# Side-chain replacements in a minibinder against a Weissella phosphoesterase

Target, a phosphoesterase from Weissella: MTVEYFEFYRGNMTTGFDYFYGKQTQQGAFILGTPKQMHLEPLDITDEKLIFDKQKPEPSLAKYNGLVRPMAFQWEPLTEHLLDEVRAWNLNYQGNVGSENEEWGLRLKQTESEHELRVWGLNDYPSNFEDVYQWLKTLTTGHL

Starting binder: ERIVKLEDNNAILIFDDNGKVTVVMIPVTEDGVNLTEETKKYLKELFAEAFKSERDIRIFVEDGYLILKIL

A model of the two together, with the target as the first chain:
């Protein structure tokens, strides 16, 4: 069973969100990363079935700075690693609301599964969360 | 290098010497960006070329344009 797509975000409305999106398409596989984006809606670049609607104007696009990296041969080992790291996660990590809050989420669809894995968190995290996050950042911080 | 301006939304396309689109520039207005069907067509061609050649695409805003550029 292979991963069709995944989406991961971390941040809040004050600082913006780090956003990561990866997808396997008939044209090839890629990963997209955008740092500190105030809006979570990516461009509809490869498939009408992208998770977000791309037709609406977005004020945060004025600060958009992202990288799309083709991952043709790296997609399968990359997504198997991601699955290994996240398959044991709870679906919800509800922490205490404080003066500074951080929201995060993971969505992951395997090709033969009818259902999307969806994990959401606010101020609470699985023990390997930071390792997964830093790994995704490394994959998407190519030179610009 | 050949530069083409789309009449529907004033997007700018840049083609390399082989006739492949390598840059798509879309005007950013107070309403955001207008992804017309013709613009989406060239974005798909840009991504197809990047996937075929395994080159990164940088997406950024500069001089009033949202720019997608094969590196």
């Amino acid at each position: 069973m292979t991963v069709e797509y995944f989406e991961f975000y971390r941040g809040n409305m004050t600082t913006g969100f780090d956003y990561f999106y990866g997808k396997q398409t008939q044209q090839g596989a890629f990963i997209l990363g955008t740092p500190k984006q105030m809006h979570l809606e990516p461009l509809d670049i490869t498939d009408e079935k992208l998770i977000f609607d791309k037709q609406k104007p977005e004020p945060s696009l004025a600060k958009y700075n992202g990288l799309v990296r083709p991952m043709a041969f790296q997609w399968e080992p990359l997504t198997e690693h991601l699955l290994d790291e996240v398959r044991a996660w709870n679906l919800n990590y509800q922490g205490n609301v404080g003066s500074e809050n951080e929201e995060w989420g993971l969505r992951l669809k395997q090709t033969e599964s009818e259902h999307e894995l969806r994990v959401w968190g606010l101020n609470d995290y699985p023990s390997n969360f930071e390792d997964v996050y830093q790994w995704l950042k490394t994959l998407t911080t190519g030179h610009l | 290098e050949r530069i083409v301006k789309l009449e529907d939304n004033n997007a700018i396309l840049i083609f390399d010497d082989n006739g492949k689109v390598t840059v798509v520039m879309i005007p950013v207005t107070e309403d955001g960006v207008n992804l017309t069907e013709e613009t989406k067509k060239y974005l798909k061609e840009l991504f197809a070329e990047a996937f075929k050649s395994e080159r990164d695409i940088r997406i950024f805003v500069e001089d009033g344009y949202l720019i997608l550029k094969i590196l």

All structures and binding effects described here were predicted by computation, not measured.

## I59E/F60L

Binder I59 packed against target L43, Y64 and V68 and formed a backbone hydrogen bond with G66; its neighbor F60 only grazed target Y64 and N65. Relative to the starting binder, I59E/F60L was predicted to bind far worse. No reliable pose emerged. Burying glutamate among hydrophobic side chains was probably costly, although F60L may have contributed.

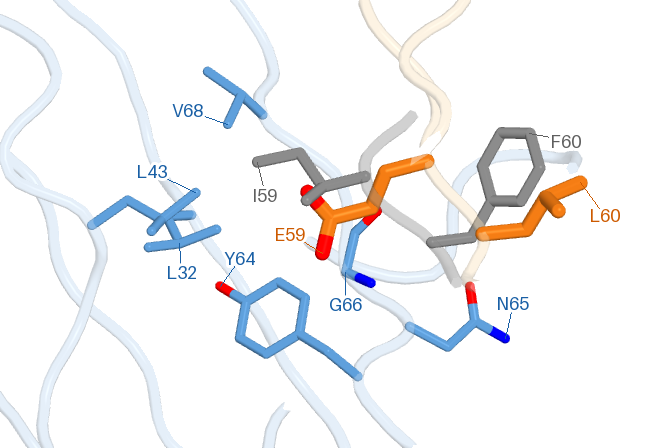
I59E/F60L overlaid on the earlier pose near target L43, Y64 and V68, with old side chains gray, new ones orange and target residues blue. In every panel, a dashed line is a polar contact in that particular model; the text follows the consensus of the predictions, so the two can differ.

## I57T/F60L

F60L was next paired with a replacement of binder I57, whose backbone hydrogen-bonded to target V68. Predicted binding was greatly diminished, and the binder could not be placed reliably. Threonine retains the same backbone groups, so lost hydrophobic bulk at either position may have mattered.

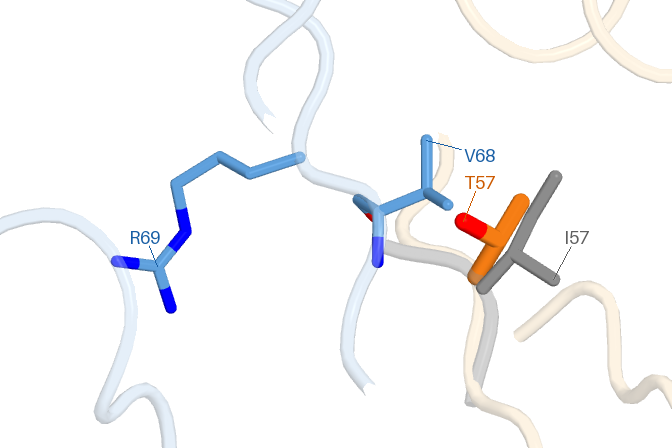
I57T overlaid on the earlier pose near target V68 and R69.

## F60N/L71Y

Binder F60 lay at the edge of target Y64 and N65, and binder L71 brushed target L67 and H143. In simulations, this design was predicted to bind much less favorably than the running best, still the starting binder. Its pose was uncertain, and such slight original contacts did not explain the loss.

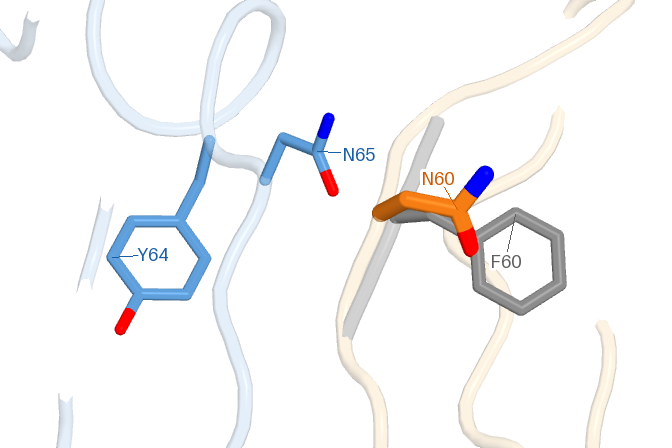
F60N beside target Y64 and N65.

## I3T/D31K/E54Q

Binder I3 had no persistent target contact, D31 grazed target P57, and E54 grazed target P70, A72 and F73. The predicted outcome was an improvement, and this design became the running best. Binder Q54 packed against target P70 and A72 and hydrogen-bonded to the A72 backbone, while the other two positions gained nothing. Glutamine can donate a hydrogen bond where glutamate cannot, a plausible explanation, though Q54 was not tested alone.

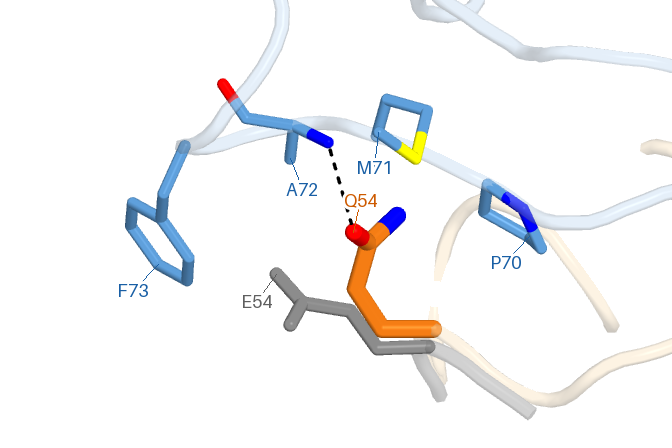
E54Q beside target P70, A72 and F73.

## F47Y/Q54K

Binder F47, in the helix, rested on target I45, I51 and V68, while Q54 held its bond to target A72. Relative to the running best, F47Y/Q54K was expected to bind worse. Y47 lost target I51, and K54 lost the hydrogen bond and most of its packing. Either a hydroxyl in a nonpolar patch or the missing amide could have been responsible.

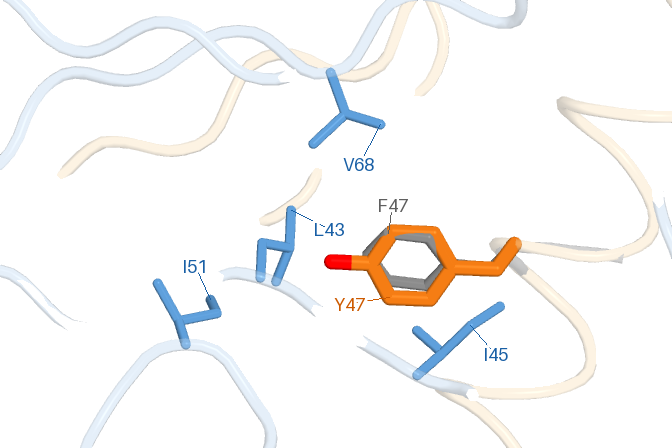
F47Y among target L43, I45, I51 and V68.

## V28L/I57E

Binder V28 lightly touched target L61, and binder I57 paired through its backbone with target V68. Modelled binding fell sharply, leaving no dependable pose. As with threonine, a polar residue at 57 may have unsettled the pairing strand, but V28L could not be excluded.

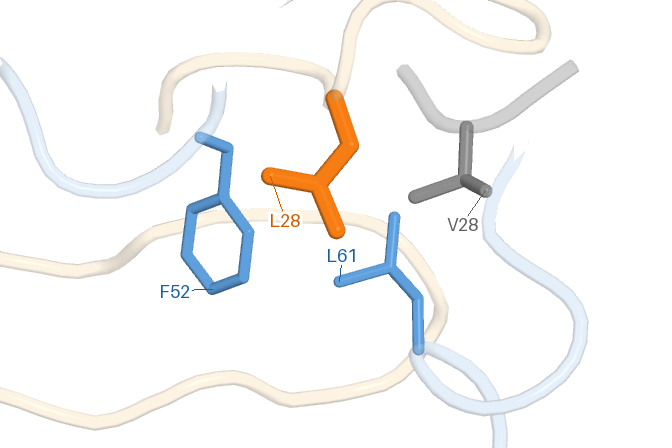
V28L overlaid on the earlier pose near target F52 and L61.

## T36S/L68F

Binder T36 made no lasting target contact, and binder L68 just reached target I51. The variant was predicted to bind more favorably and became the running best. S36 remained free of the target, while F68 grazed target L43. The larger ring may have filled space better, but the contacts offered little explanation.

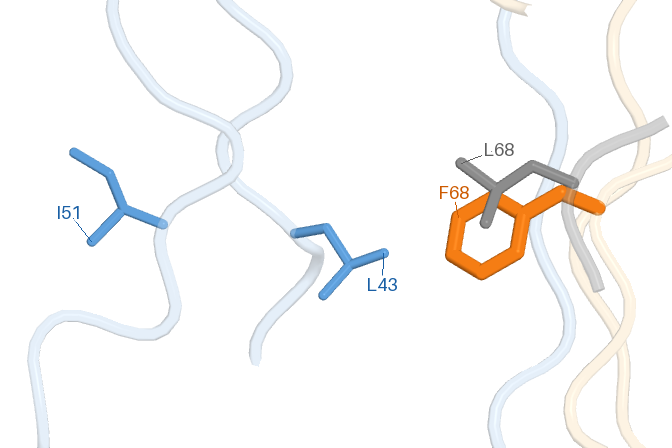
L68F near target L43 and I51.

## F51V/F68L

Binder F51 lay against target Q27, G28, F30 and P70, and binder F68 skimmed target L43. The predicted result was a decline. V51 no longer reached target P70, and L68 packed on target F52. Despite some gains elsewhere, binder Q54 lost its P70 contact and A72 hydrogen bond, and binder I59 lost target Y64. Valine was perhaps too small, although undoing L68F may also have hurt.

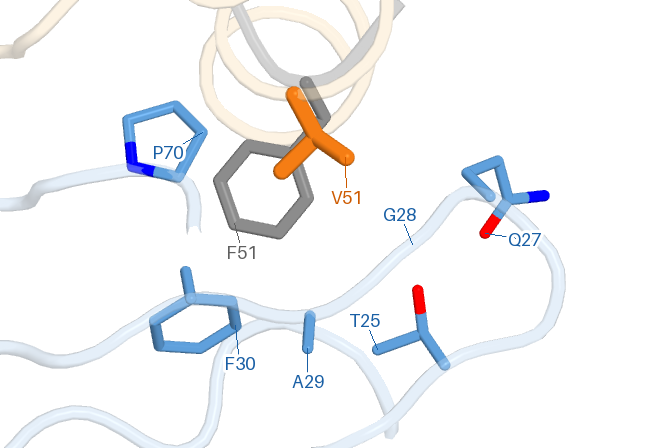
F51V beside target Q27, G28, F30 and P70.

## K40E/L66M

Binder K40 brushed target L50, whereas binder L66 had no consistent contact. K40E/L66M was expected to bind about as well as the running best, which was retained. E40 made no steady contact, and M66 reached target Y64. The small loss and gain may have offset each other, or neither mattered much.

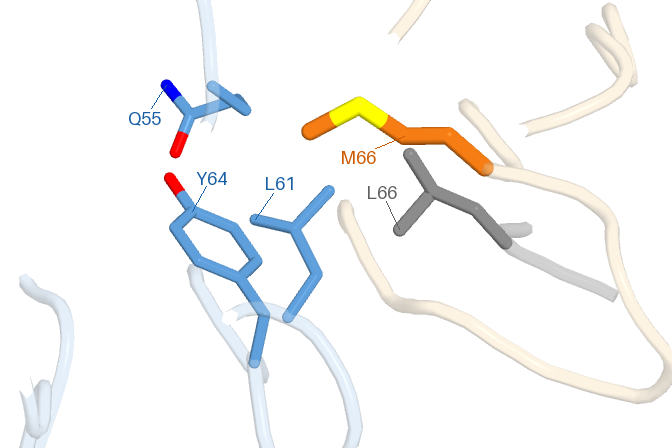
L66M near target Q55, L61 and Y64.

## L66F/L71I

Binder L66, still without a steady partner, was replaced along with L71, which grazed target L67 and H143. Predicted binding was essentially preserved, and the running best stood. F66 packed on target L61 and Y64, while I71 skimmed only L67. Again, added contact at 66 came with no net benefit.

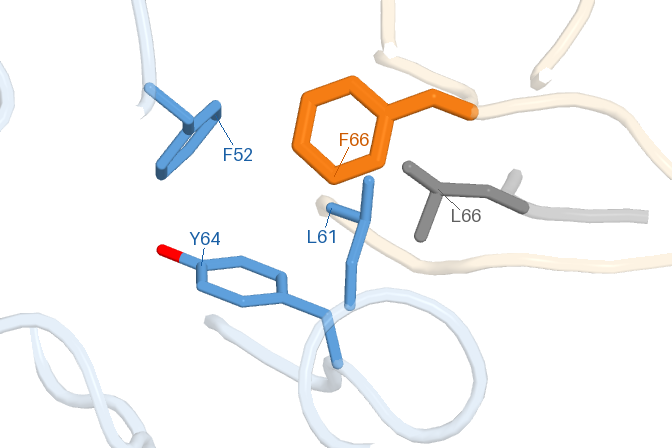
L66F near target F52, L61 and Y64.

## I59L/F60M

Binder I59 packed on target L43 and Y64 and bonded to the G66 backbone; binder F60 lightly touched target Y64 and N65. This design was computed to bind far less favorably than the running best. L59 kept the hydrogen bond but packed on target T34 and G66 instead, while M60 resembled F60 in its contacts. Binder R58 gained target N65, and binder Q54 lost target P70. Isoleucine's shape, including its strand-favoring β-branch, may have mattered, though F60M was again a confounding change at 60.

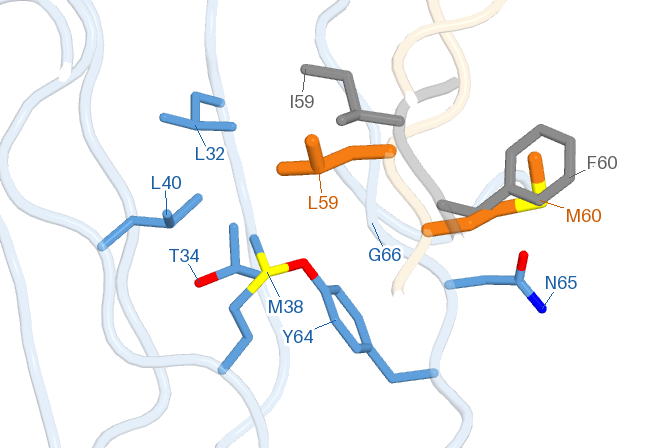
I59L/F60M near target T34, Y64, N65 and G66.

## L35V/R55G/V61A

Binder L35 and R55 grazed target F52 and P70, respectively. Binder V61 packed on target L61 and A62 and shared a backbone hydrogen bond with Y64. The computed outcome was a steep decline, without a credible pose. All three side chains shrank, so reduced packing and a looser loop at G55 were both possible causes.

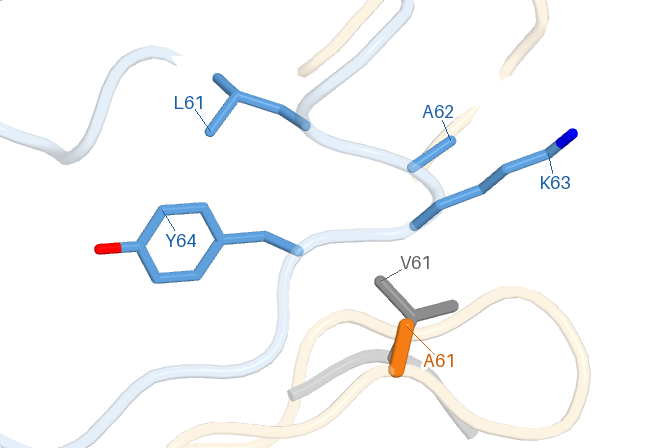
V61A overlaid on the earlier pose near target L61, A62 and Y64.

## V28A/F51H/L66G

Of these binder residues, only F51 had steady contacts, with target Q27, G28, F30 and P70. Relative to the running best, the design was expected to bind far worse. No reliable complex was obtained. Histidine may have been too polar for this patch, and glycine may have destabilized the binder's strand at 66.

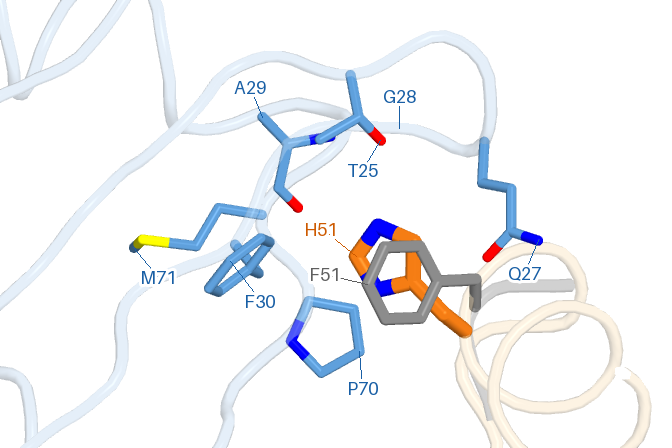
F51H overlaid on the earlier pose near target Q27, G28, F30 and P70.

## L43F/Q54L

Binder L43 packed on target L50, and binder Q54 engaged target P70 and A72. Predicted binding was severely diminished. The binder shifted, neither new residue held a contact, and binder F47 and F51 lost target V68 and P70, respectively. Leucine could not supply glutamine's hydrogen bond, and the bulkier F43 may have displaced the helix.

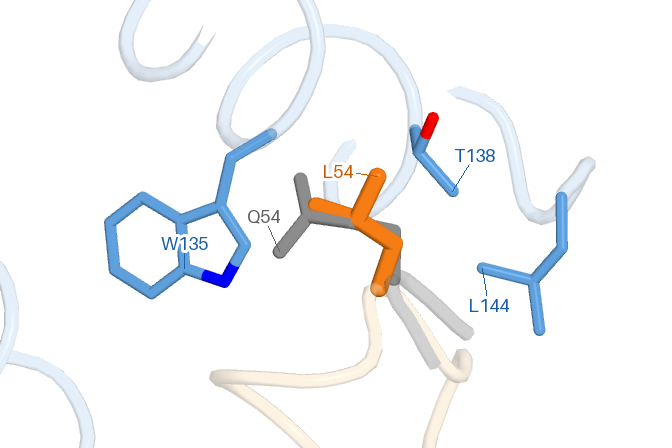
Q54L, with the old binder overlaid on the new pose, near target W135, T138 and L144.

## F15Y/T39I

Neither binder F15, in a strand, nor T39, in the helix, touched the target consistently. In simulations, the variant was predicted to bind more favorably, and it became the running best. Both new residues also lacked steady contacts, but binder K31 now packed on target P57, and binder V33 packed on target L61 and formed a backbone hydrogen bond with E58. The replacements probably acted indirectly, perhaps by repositioning this binder loop.

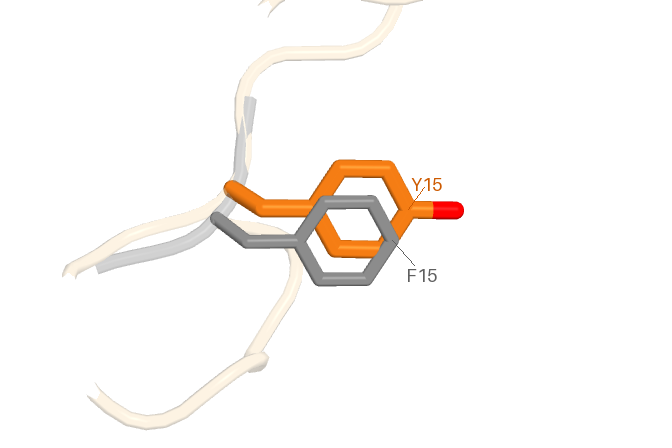
F15Y, with no target residue near enough to be drawn.

## K31E/F51R

Binder K31 rested on target P57, and binder F51 spanned target Q27, G28, F30, I45, T46 and P70. The predicted result was a large decline, with no trustworthy pose. Charged arginine probably suited the F51 patch poorly, and E31 may have been repelled by nearby target E58.

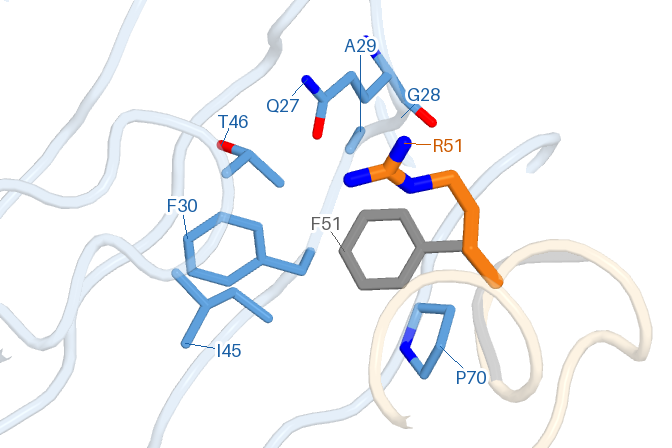
F51R overlaid on the earlier pose near target Q27, F30, I45 and P70.

## E37L/F47N

Binder E37 had no regular target partner, while binder F47 packed on target I45 and V68. Relative to the running best, E37L/F47N was predicted to bind far worse. Its placement was unresolved. Small, polar asparagine was unlikely to replace the ring's hydrophobic packing, although E37L was not assessed separately.

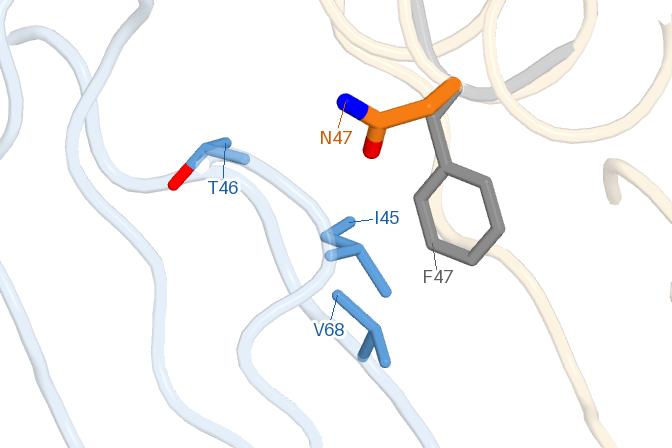
F47N overlaid on the earlier pose near target I45, T46 and V68.

## The final design and the target's preferences

The best design carried I3T/F15Y/D31K/T36S/T39I/E54Q/L68F and was predicted to bind far better than the starting binder, with a confidently modelled interface.

Final binder: ERTVKLEDNNAILIYDDNGKVTVVMIPVTEKGVNLSEEIKKYLKELFAEAFKSQRDIRIFVEDGYLIFKIL

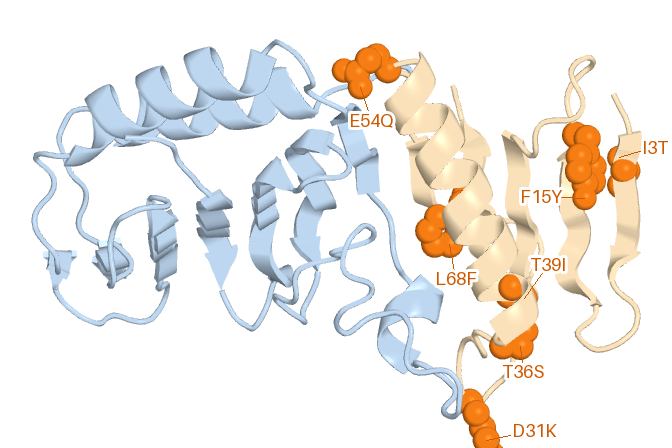
The final complex, with the target pale blue, the binder pale orange and side chains differing from the start shown as orange spheres.

Because replacements were always combined, individual preferences remain inferences. The predictions favored a binder strand paired with the target backbone, with isoleucine at 57 and 59 bonding to target V68 and G66, and binder I59 packing on target L43 and Y64. They also favored keeping binder F60 and V61. Just before this strand, binder D56 formed a salt bridge with target R69, although it was never varied.

In the binder helix, the predictions favored phenylalanine at 47, against target I45 and V68, and at 51, across the patch containing target F30 and P70. Glutamine suited binder position 54, hydrogen-bonding to target A72, and the binder loop containing K31 and V33 added contacts with target P57, E58 and L61. Binder position 66 tolerated leucine, methionine or phenylalanine.

The predictions argued against smaller, more polar or charged residues at binder 47 and 51, polar residues at 57, glutamate or even leucine at 59, and giving up the amide at 54.